The target was translation initiation factor IF-1 from Roseibacillus persicicus, a small protein that helps bacterial ribosomes begin translation.

Target sequence: MPTEPIVTTATVTEERDERTVYLALRNGKITLGHLAKAGLPLRPQLKPGAEVQVEMTSFDFEKARIVAVLKEAETNS

Starting nanobody: QVQLQESGGGSVQAGGSLRLSCVASGSTLGIYYMDWYRQAPGKQRELVAGISTFGVTLYGDFVKGRFTISRDNAKNTVYLQMDSLKPEDTAVYYCAAERLDYDGRVYDYWGHGTQVTVSS

Here is the predicted structure of the unmutated complex.
């Protein structure tokens, strides 16, 4: 049987640099969210409060690859 | 400090198949994503397919269904199986890898490219 991908959701908590942001996982842990080159178009949407879909890497469980933006950050009005 | 070596390119007739390989060597710990891009003369380099260390795949819209990316983690190798090739697939195909270091910095690596030519 094929193995399901390791994919989950997280919330952007803080921007870091062009390729990275900090994320809060559902369990409250802070992880480093990072973009592959193909994902750079998502970078402008990665503002605090945005919800993202991530893949956890086998290299370091404190890092997660951002694969999609599920919900943009809320706008105060 | 990551070297990428593509192989498997060549010439085929339309409808044919090719299998590209890309082997990563050197400081491969921390590679979290590998992908294939292609560039035809006069066109921008475009994503063909990518795969994560967990096997999560992504395909360019136009190539979906005809190409299949896969990887062998033990060999640090990714493959691109290209079926039902069309003359429009003629391009140089580049392997790429993305590595995350201990400090969370992202590094991009590119291979030298392998020519794929599809004749009608």
């Amino acid at each position: 049987m094929p193995t399901e991908p390791i994919v989950t959701t997280a919330t952007v908590t803080e921007e870091r640099d062009e390729r990275t942001v900090y994320l809060a996982l559902r369990n409250g842990k802070i992880t480093l969210g990072h973009l592959a080159k193909a994902g750079l178009p998502l970078r402008p949407q990665l503002k605090p409060g945005a919800e993202v879909q991530v893949e956890m890497t086998s290299f370091d469980f404190e890092k997660a690859r951002i694969v999609a933006v599920l919900k943009e950050a809320e706008t105060n009005s | 400090q990551v070297q990428l070596q593509e192989s498997g390119g060549g010439s085929v007739q339309a409808g044919g198949s090719l299998r590209l390989s890309c082997v990563a060597s050197g400081s491969t710990l921390g590679i979290y994503y590998m992908d294939w891009y292609r560039q035809a003369p006069g066109k921008q380099r475009e994503l063909v397919a990518g795969i994560s260390t967990f096997g999560v795949t992504l395909y360019g819209d136009f190539v979906k269904g005809r190409f299949t990316i896969s990887r062998d983690n033990a060999k640090n190798t990714v493959y691109l199986q290209m079926d039902s090739l069309k003359p429009e697939d003629t391009a140089v195909y580049y392997c790429a890898a993305e590595r995350l270091d201990y400090d969370g910095r992202v590094y991009d690596y590119w291979g030298h490219g392998t020519q794929v030519t599809v004749s009608s």

The site comprised target strand residues R16, T20, L32, H34, E55, M56, K63 and R65, helical K37 and A38, and loop residues T3, E4, P5, R19, L35, A36 and T57. Both chains were numbered sequentially, without an antibody scheme. All structures and binding changes were computed, not measured. Each candidate carried mutations in the nanobody and was compared with the reference, the best design up to that point.

## Candidate 1

L58E/E98D added an acid to CDR2 and shortened one in CDR3. The starting nanobody had no reliable pose, so neither original residue had assignable contacts. The candidate was predicted to bind far better and became the reference.

D98 formed salt bridges with target R19 and K37, packed against A36 and K37, and hydrogen-bonded to the K37 backbone. E58 only grazed target A38 and R65. This suggested a well-placed aspartate in a basic patch, although the mutations were not tested separately.

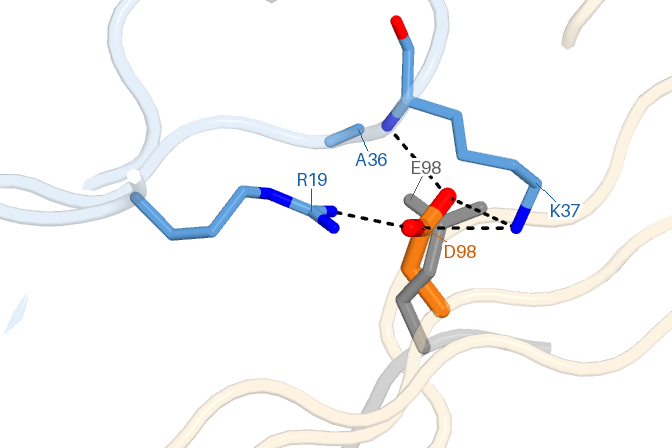
E98D beside target R19, A36 and K37, with the old side chain gray, the new one orange and target residues blue. The close-ups each come from a single predicted structure, whose polar contacts are dashed; some don't hold up in repeat predictions, and the text doesn't count them.

## Candidate 2

D98N/D108Y neutralized two CDR3 acids. D98 had bridged target R19 and K37, while D108 had bridged R19 and packed on K37. Predicted binding was far worse, and no dependable pose remained. Neither replacement could form a salt bridge, which probably left the basic patch without its partners.

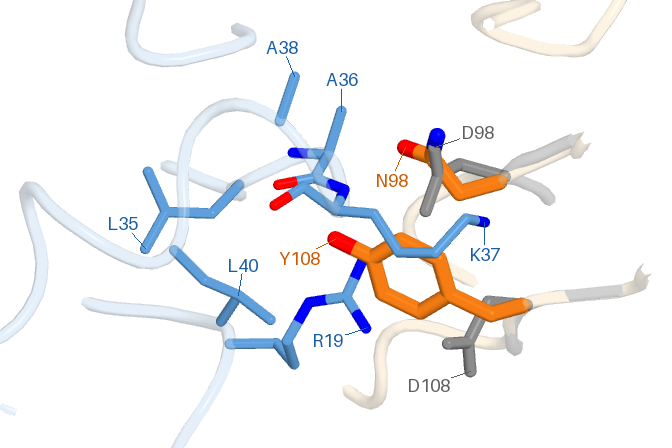
D98N/D108Y laid onto the reference pose, near target R19, A36 and K37.

## Candidate 3

Y33K/L100I altered CDR1 Y33, which had packed on target A36 and R65, and CDR3 L100, which had packed on H34 and K63. This pair was predicted to bind far worse, with no reliable placement. Lysine removed a ring and put positive charge near R65, plausibly a larger disturbance than exchanging leucine for its isomer.

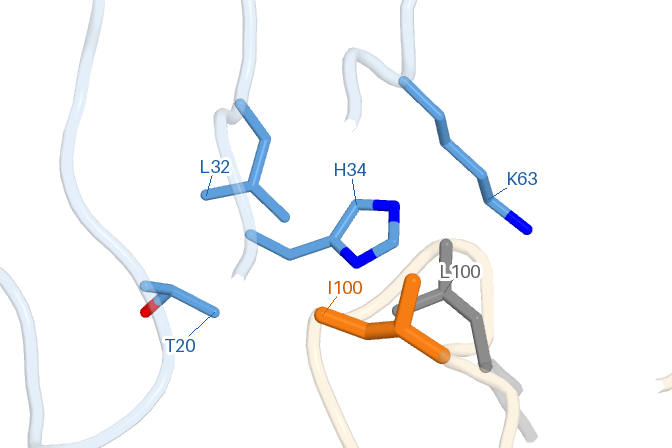
L100I with target T20, L32, H34 and K63.

## Candidate 4

Y33F/F54S removed the hydroxyl from Y33, which lay against target A36 and R65, and the ring from CDR2 F54, which lay against P5 and E55. The model expected far worse binding and could not settle on a pose. Serine may have offered too little nonpolar surface to P5, but the lost hydroxyl could also have mattered.

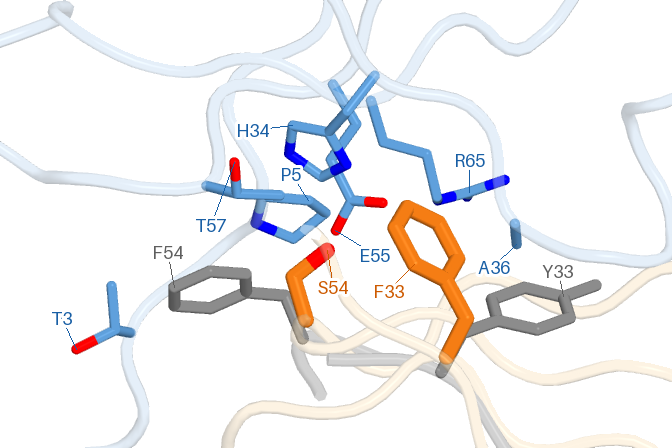
Y33F/F54S laid onto the reference pose, near target P5, A36, E55 and R65.

## Candidate 5

S52R/D103E lengthened CDR2 S52, a hydrogen-bond partner of target E55, and CDR3 D103, whose backbone bonded to target R16. The candidate was predicted to bind far worse and lacked a credible pose. Although arginine could in principle pair with E55, it may have been too bulky here, and target R65 was nearby.

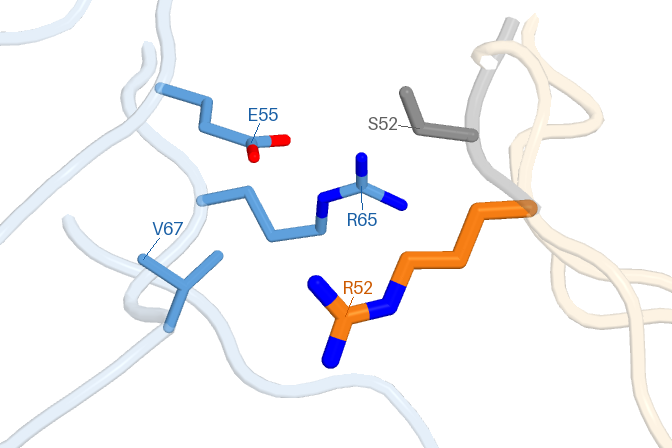
S52R with target E55, R65 and V67.

## Candidate 6

D98E/L100V restored glutamate where D98 had engaged target R19, A36 and K37, and shortened L100, which had rested on H34 and K63. Computed binding became far worse.

E98 kept the R19 salt bridge and A36 packing but lost all contact with K37, which binder framework Y37 now packed against. V100 retained the leucine's partners. The contacts thus pointed to side-chain length at 98, since the charge was unchanged.

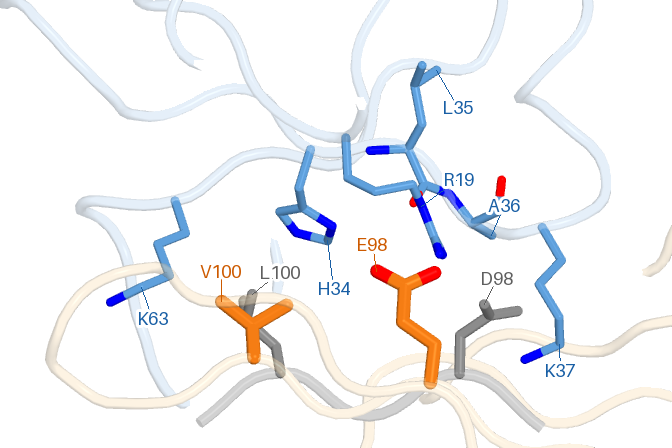
D98E/L100V with target R19, H34, A36, K37 and K63.

## Candidate 7

D98N/L100I/V106Y/D108E reworked CDR3. D98 and D108 had contacted target R19 and K37, L100 had packed on H34 and K63, and V106 had packed on R19. The combination was predicted to bind far worse, and its pose was undetermined. Lost charge at 98 or crowding of R19 by the larger residues at 106 and 108 could have been responsible.

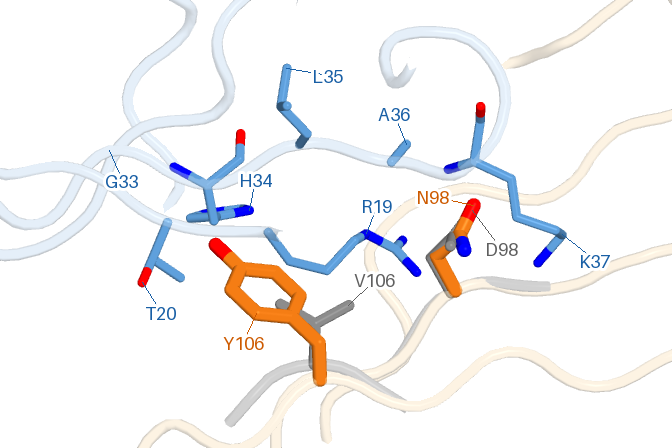
D98N and V106Y laid onto the reference pose, near target R19, H34 and K37.

## Candidate 8

E58R/L100E reversed the charge of E58, which had brushed target A38 and R65, and put an acid in place of L100, which had packed on H34 and K63. Far worse binding was predicted, without a trustworthy pose. R58 may have repelled R65, and any attraction between E100 and K63 may not have repaid the loss of hydrophobic packing.

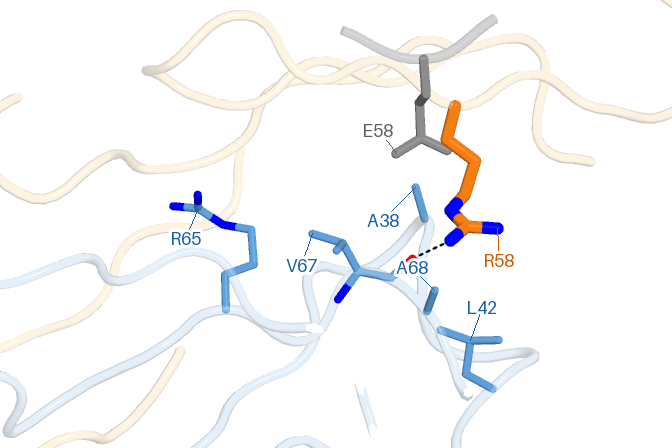
E58R with target A38, R65 and V67.

## Candidate 9

Y32L/V106T changed CDR1 Y32, which had packed on target H34, A36 and R65 and hydrogen-bonded to the L35 backbone, and V106, which had leaned on R19. The variant was predicted to bind far worse and could not be placed with confidence. Leucine probably covered less of this surface than a flat ring, although the more polar T106 may have contributed.

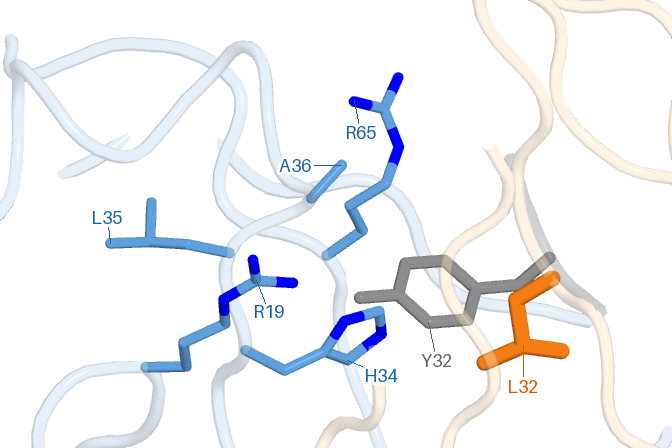
Y32L with target H34, L35, A36 and R65.

## Candidate 10

F54P/L100I replaced F54, which had packed on target P5 and E55, and L100, which had packed on H34 and K63. This candidate was predicted to bind better, and both mutations entered the reference.

P54 kept the phenylalanine's partners and also reached target T57, while I100 contacted the same residues as leucine. Proline may have stiffened CDR2 while preserving nonpolar contact, though its share of the gain was not isolated. Isoleucine was evidently acceptable here, making it a less likely culprit in candidates 3 and 7.

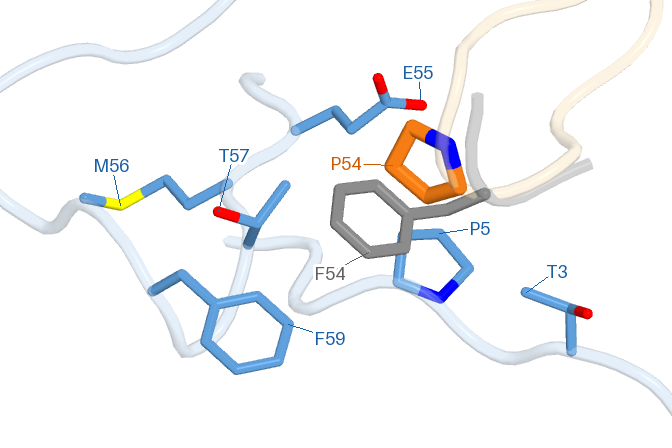
F54P with target P5, E55 and T57.

## Candidate 11

Y33R/P54S substituted Y33, which lay on target A36 and R65, and P54, which lay on P5, E55 and T57. The prediction was for far worse binding, with no reliable pose. The result echoed candidates 3 and 4, consistent with a positive charge being unwelcome near R65, serine packing poorly at 54, or both.

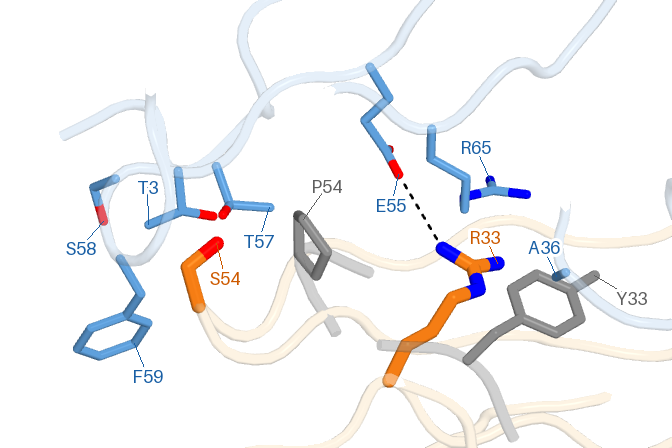
Y33R/P54S with target A36, E55, T57 and R65.

## Candidate 12

S52K/I100N/D103Q/D108E touched both CDR2 and CDR3. S52 had bonded to target E55, I100 had packed on H34 and K63, the D103 backbone had bonded to R16, and D108 had bridged R19 and K37. Modelled binding was far worse, and the pose became uncertain. A long side chain at 52 and a polar one at 100 were plausible liabilities, but the four effects could not be separated.

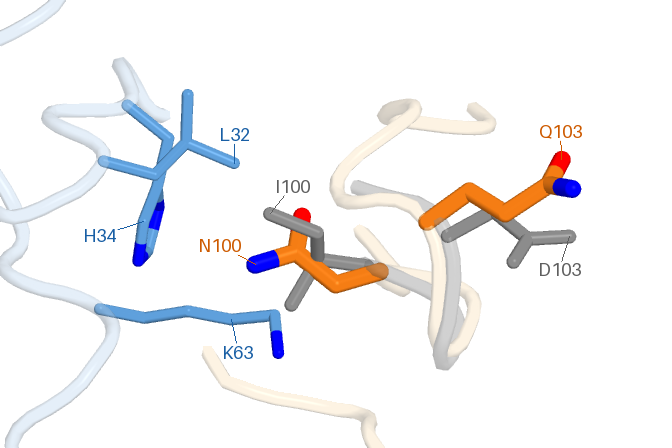
I100N and D103Q laid onto the reference pose, near target L32, H34 and K63.

## Candidate 13

S52R/V56I/D98E/D108Y enlarged four residues. S52 had bonded to target E55, CDR2 V56 had packed on P5 and E55, and D98 and D108 had shared R19 and K37. The candidate was predicted to bind far worse and had no convincing pose. Lengthening one acid and removing the other probably disrupted the basic patch, and R52 may again have been too large.

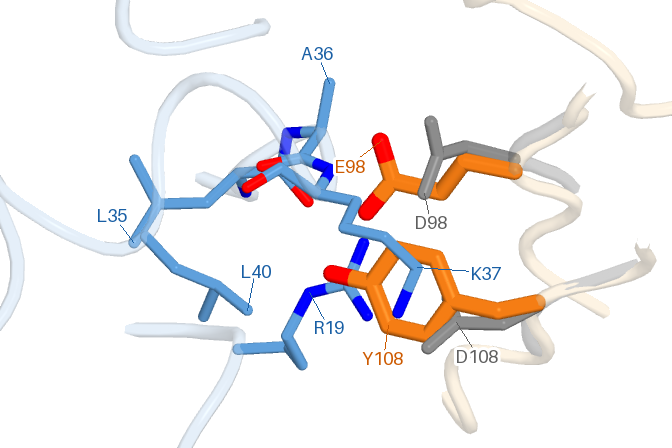
D98E and D108Y laid onto the reference pose, near target R19, A36 and K37.

## Candidate 14

Y33R/D98E changed Y33, which had packed on target A36 and R65, and D98, which had bridged R19, packed on A36 and K37, and bonded to the K37 backbone. Together they were expected to bind far worse, and no firm pose emerged. Each had appeared in earlier losing combinations, and both may have disturbed the fit around A36.

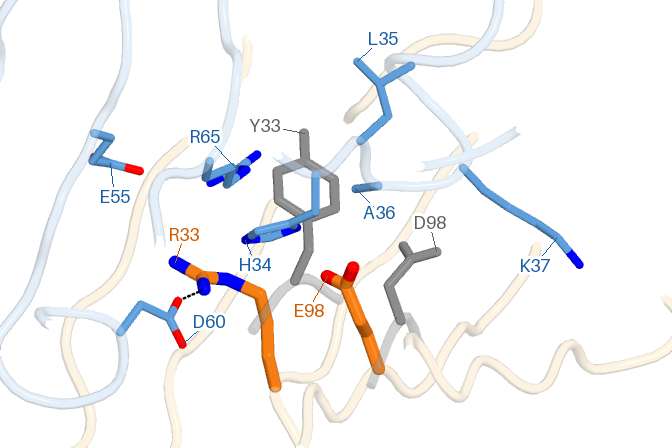
D98E/Y33R with target A36, K37 and R65.

## Candidate 15

L29S/Y32F/V56S/Y102R spanned all three CDRs. L29 had no consistent target contact, and Y102 had only skimmed target K63. Y32 had packed on H34, L35, A36 and R65 and bonded to the L35 backbone, while V56 had packed on P5 and E55. The candidate was predicted to bind better, and all four mutations were carried forward.

F32 kept the tyrosine's packing without its hydrogen bond, suggesting that the ring mattered more than the hydroxyl. S56 hydrogen-bonded to target E55, a possible but unisolated source of the gain. S29 and R102 made no persistent contacts, and binder D108 gave up its salt bridge to K37.

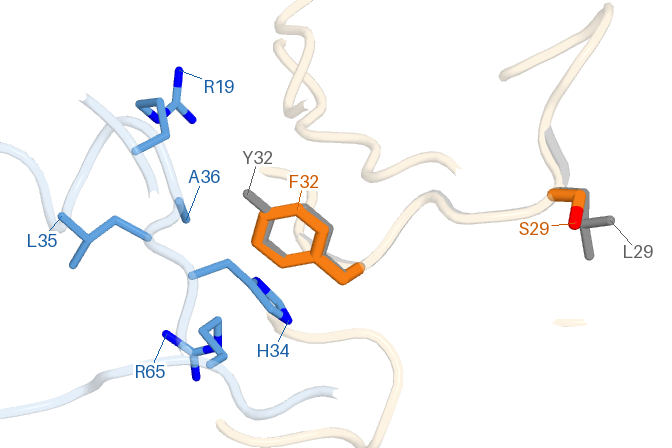
Y32F and L29S, with target H34, L35, A36 and R65.

## Candidate 16

F32L/D35E altered two CDR1 residues. F32 had covered target H34, L35, A36 and R65, and D35 had formed a salt bridge with K37. This variant was predicted to bind worse.

L32 touched only H34, and E35 merely grazed K37 and A38. Binder I100 also lost its packing on H34, although D108 regained the K37 salt bridge. Leucine apparently could not match the ring's coverage, and the longer acid seemed poorly positioned for K37.

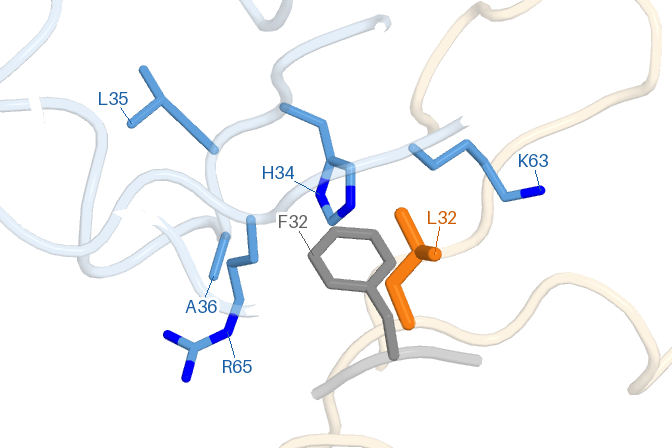
F32L with target H34, L35, A36 and R65.

## Candidate 17

F32L/I100L put leucine at two positions flanking target H34. F32 had also packed on L35, A36 and R65, and I100 on K63. Predicted binding turned far worse, with no dependable pose. Since earlier references had accommodated L100, loss of the ring was the likelier cause, though the mutations may have compounded each other.

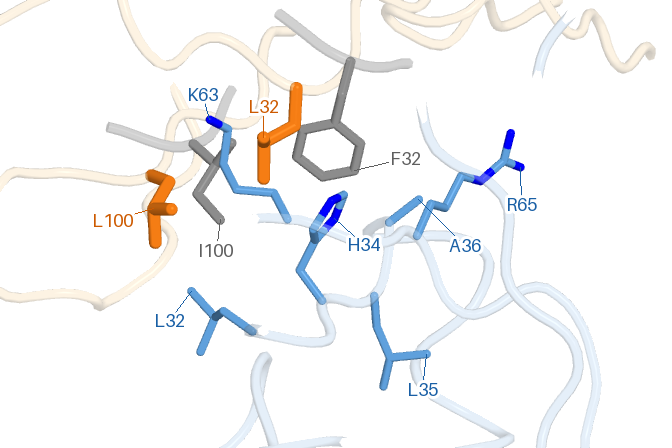
F32L/I100L with target H34, A36, K63 and R65.

## Candidate 18

S52G/E58F removed the side chain of S52, which had bonded to target E55, and the charge of E58, which had lightly touched A38 and R65. The pair was predicted to bind far worse.

Neither G52 nor F58 held a steady contact, and binder P54 no longer packed on E55. The serine may have helped seat CDR2, and E58 may have supplied longer-range attraction to R65.

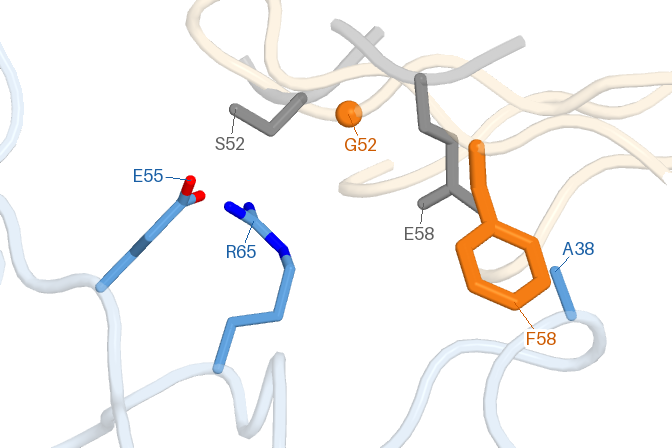
S52G/E58F with target A38, E55 and R65.

## Candidate 19

D35N/D98Q replaced two acids with amides. Both had formed salt bridges with target K37, and D98 had also engaged R19, A36 and the K37 backbone. The model predicted far worse binding and gave no reliable pose. Amides could still hydrogen-bond, so the loss probably reflected the missing charges, perhaps aggravated by glutamine's length.

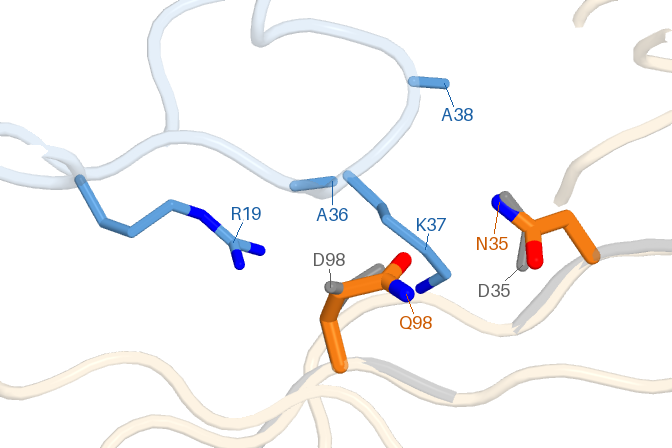
D35N/D98Q laid onto the reference pose, near target R19, A36, K37 and A38.

## What the predictions favored

The best design was candidate 15, carrying L29S/Y32F/F54P/V56S/L58E/E98D/L100I/Y102R. It had a confidently modelled interface and was predicted to bind far better than the starting nanobody.

Final sequence: QVQLQESGGGSVQAGGSLRLSCVASGSTSGIFYMDWYRQAPGKQRELVAGISTPGSTEYGDFVKGRFTISRDNAKNTVYLQMDSLKPEDTAVYYCAADRIDRDGRVYDYWGHGTQVTVSS

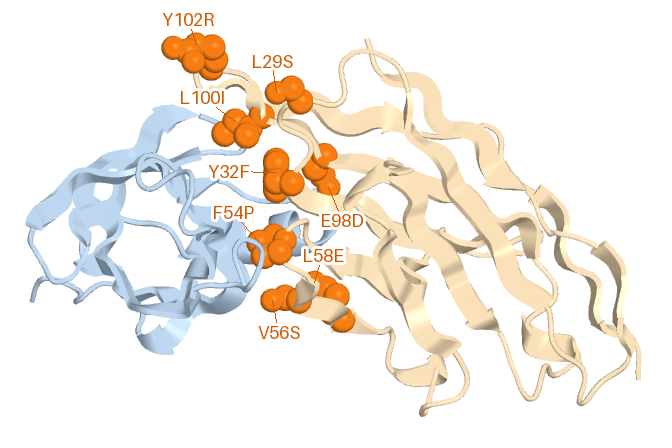
The final complex, with the target pale blue, the binder pale orange and side chains differing from the start shown as orange spheres.

The predictions favored short acids around target R19 and K37: binder D98 bridging both, D35 bridging K37, and D108 bridging R19. Binder Y37 and W110 packed on K37, V106 packed on R19, and the backbone of D103 and G104 bonded to target R16.

Along target H34 to A36 and R65, they favored aromatic residues at binder 32 and 33, with isoleucine or leucine at 100 against target H34 and K63. Target E55 was best met by small hydroxyl side chains at binder 52 and 56, beside P54 packed on target P5, E55 and T57.

Predicted binding fell in candidates that neutralized or lengthened the interface aspartates, replaced E58, put leucine at 32, placed basic residues at 33 or 52, or made 54 or 100 polar. Because mutations always came in combination, these preferences remained inferences, best supported where they recurred, as at 32 and 98.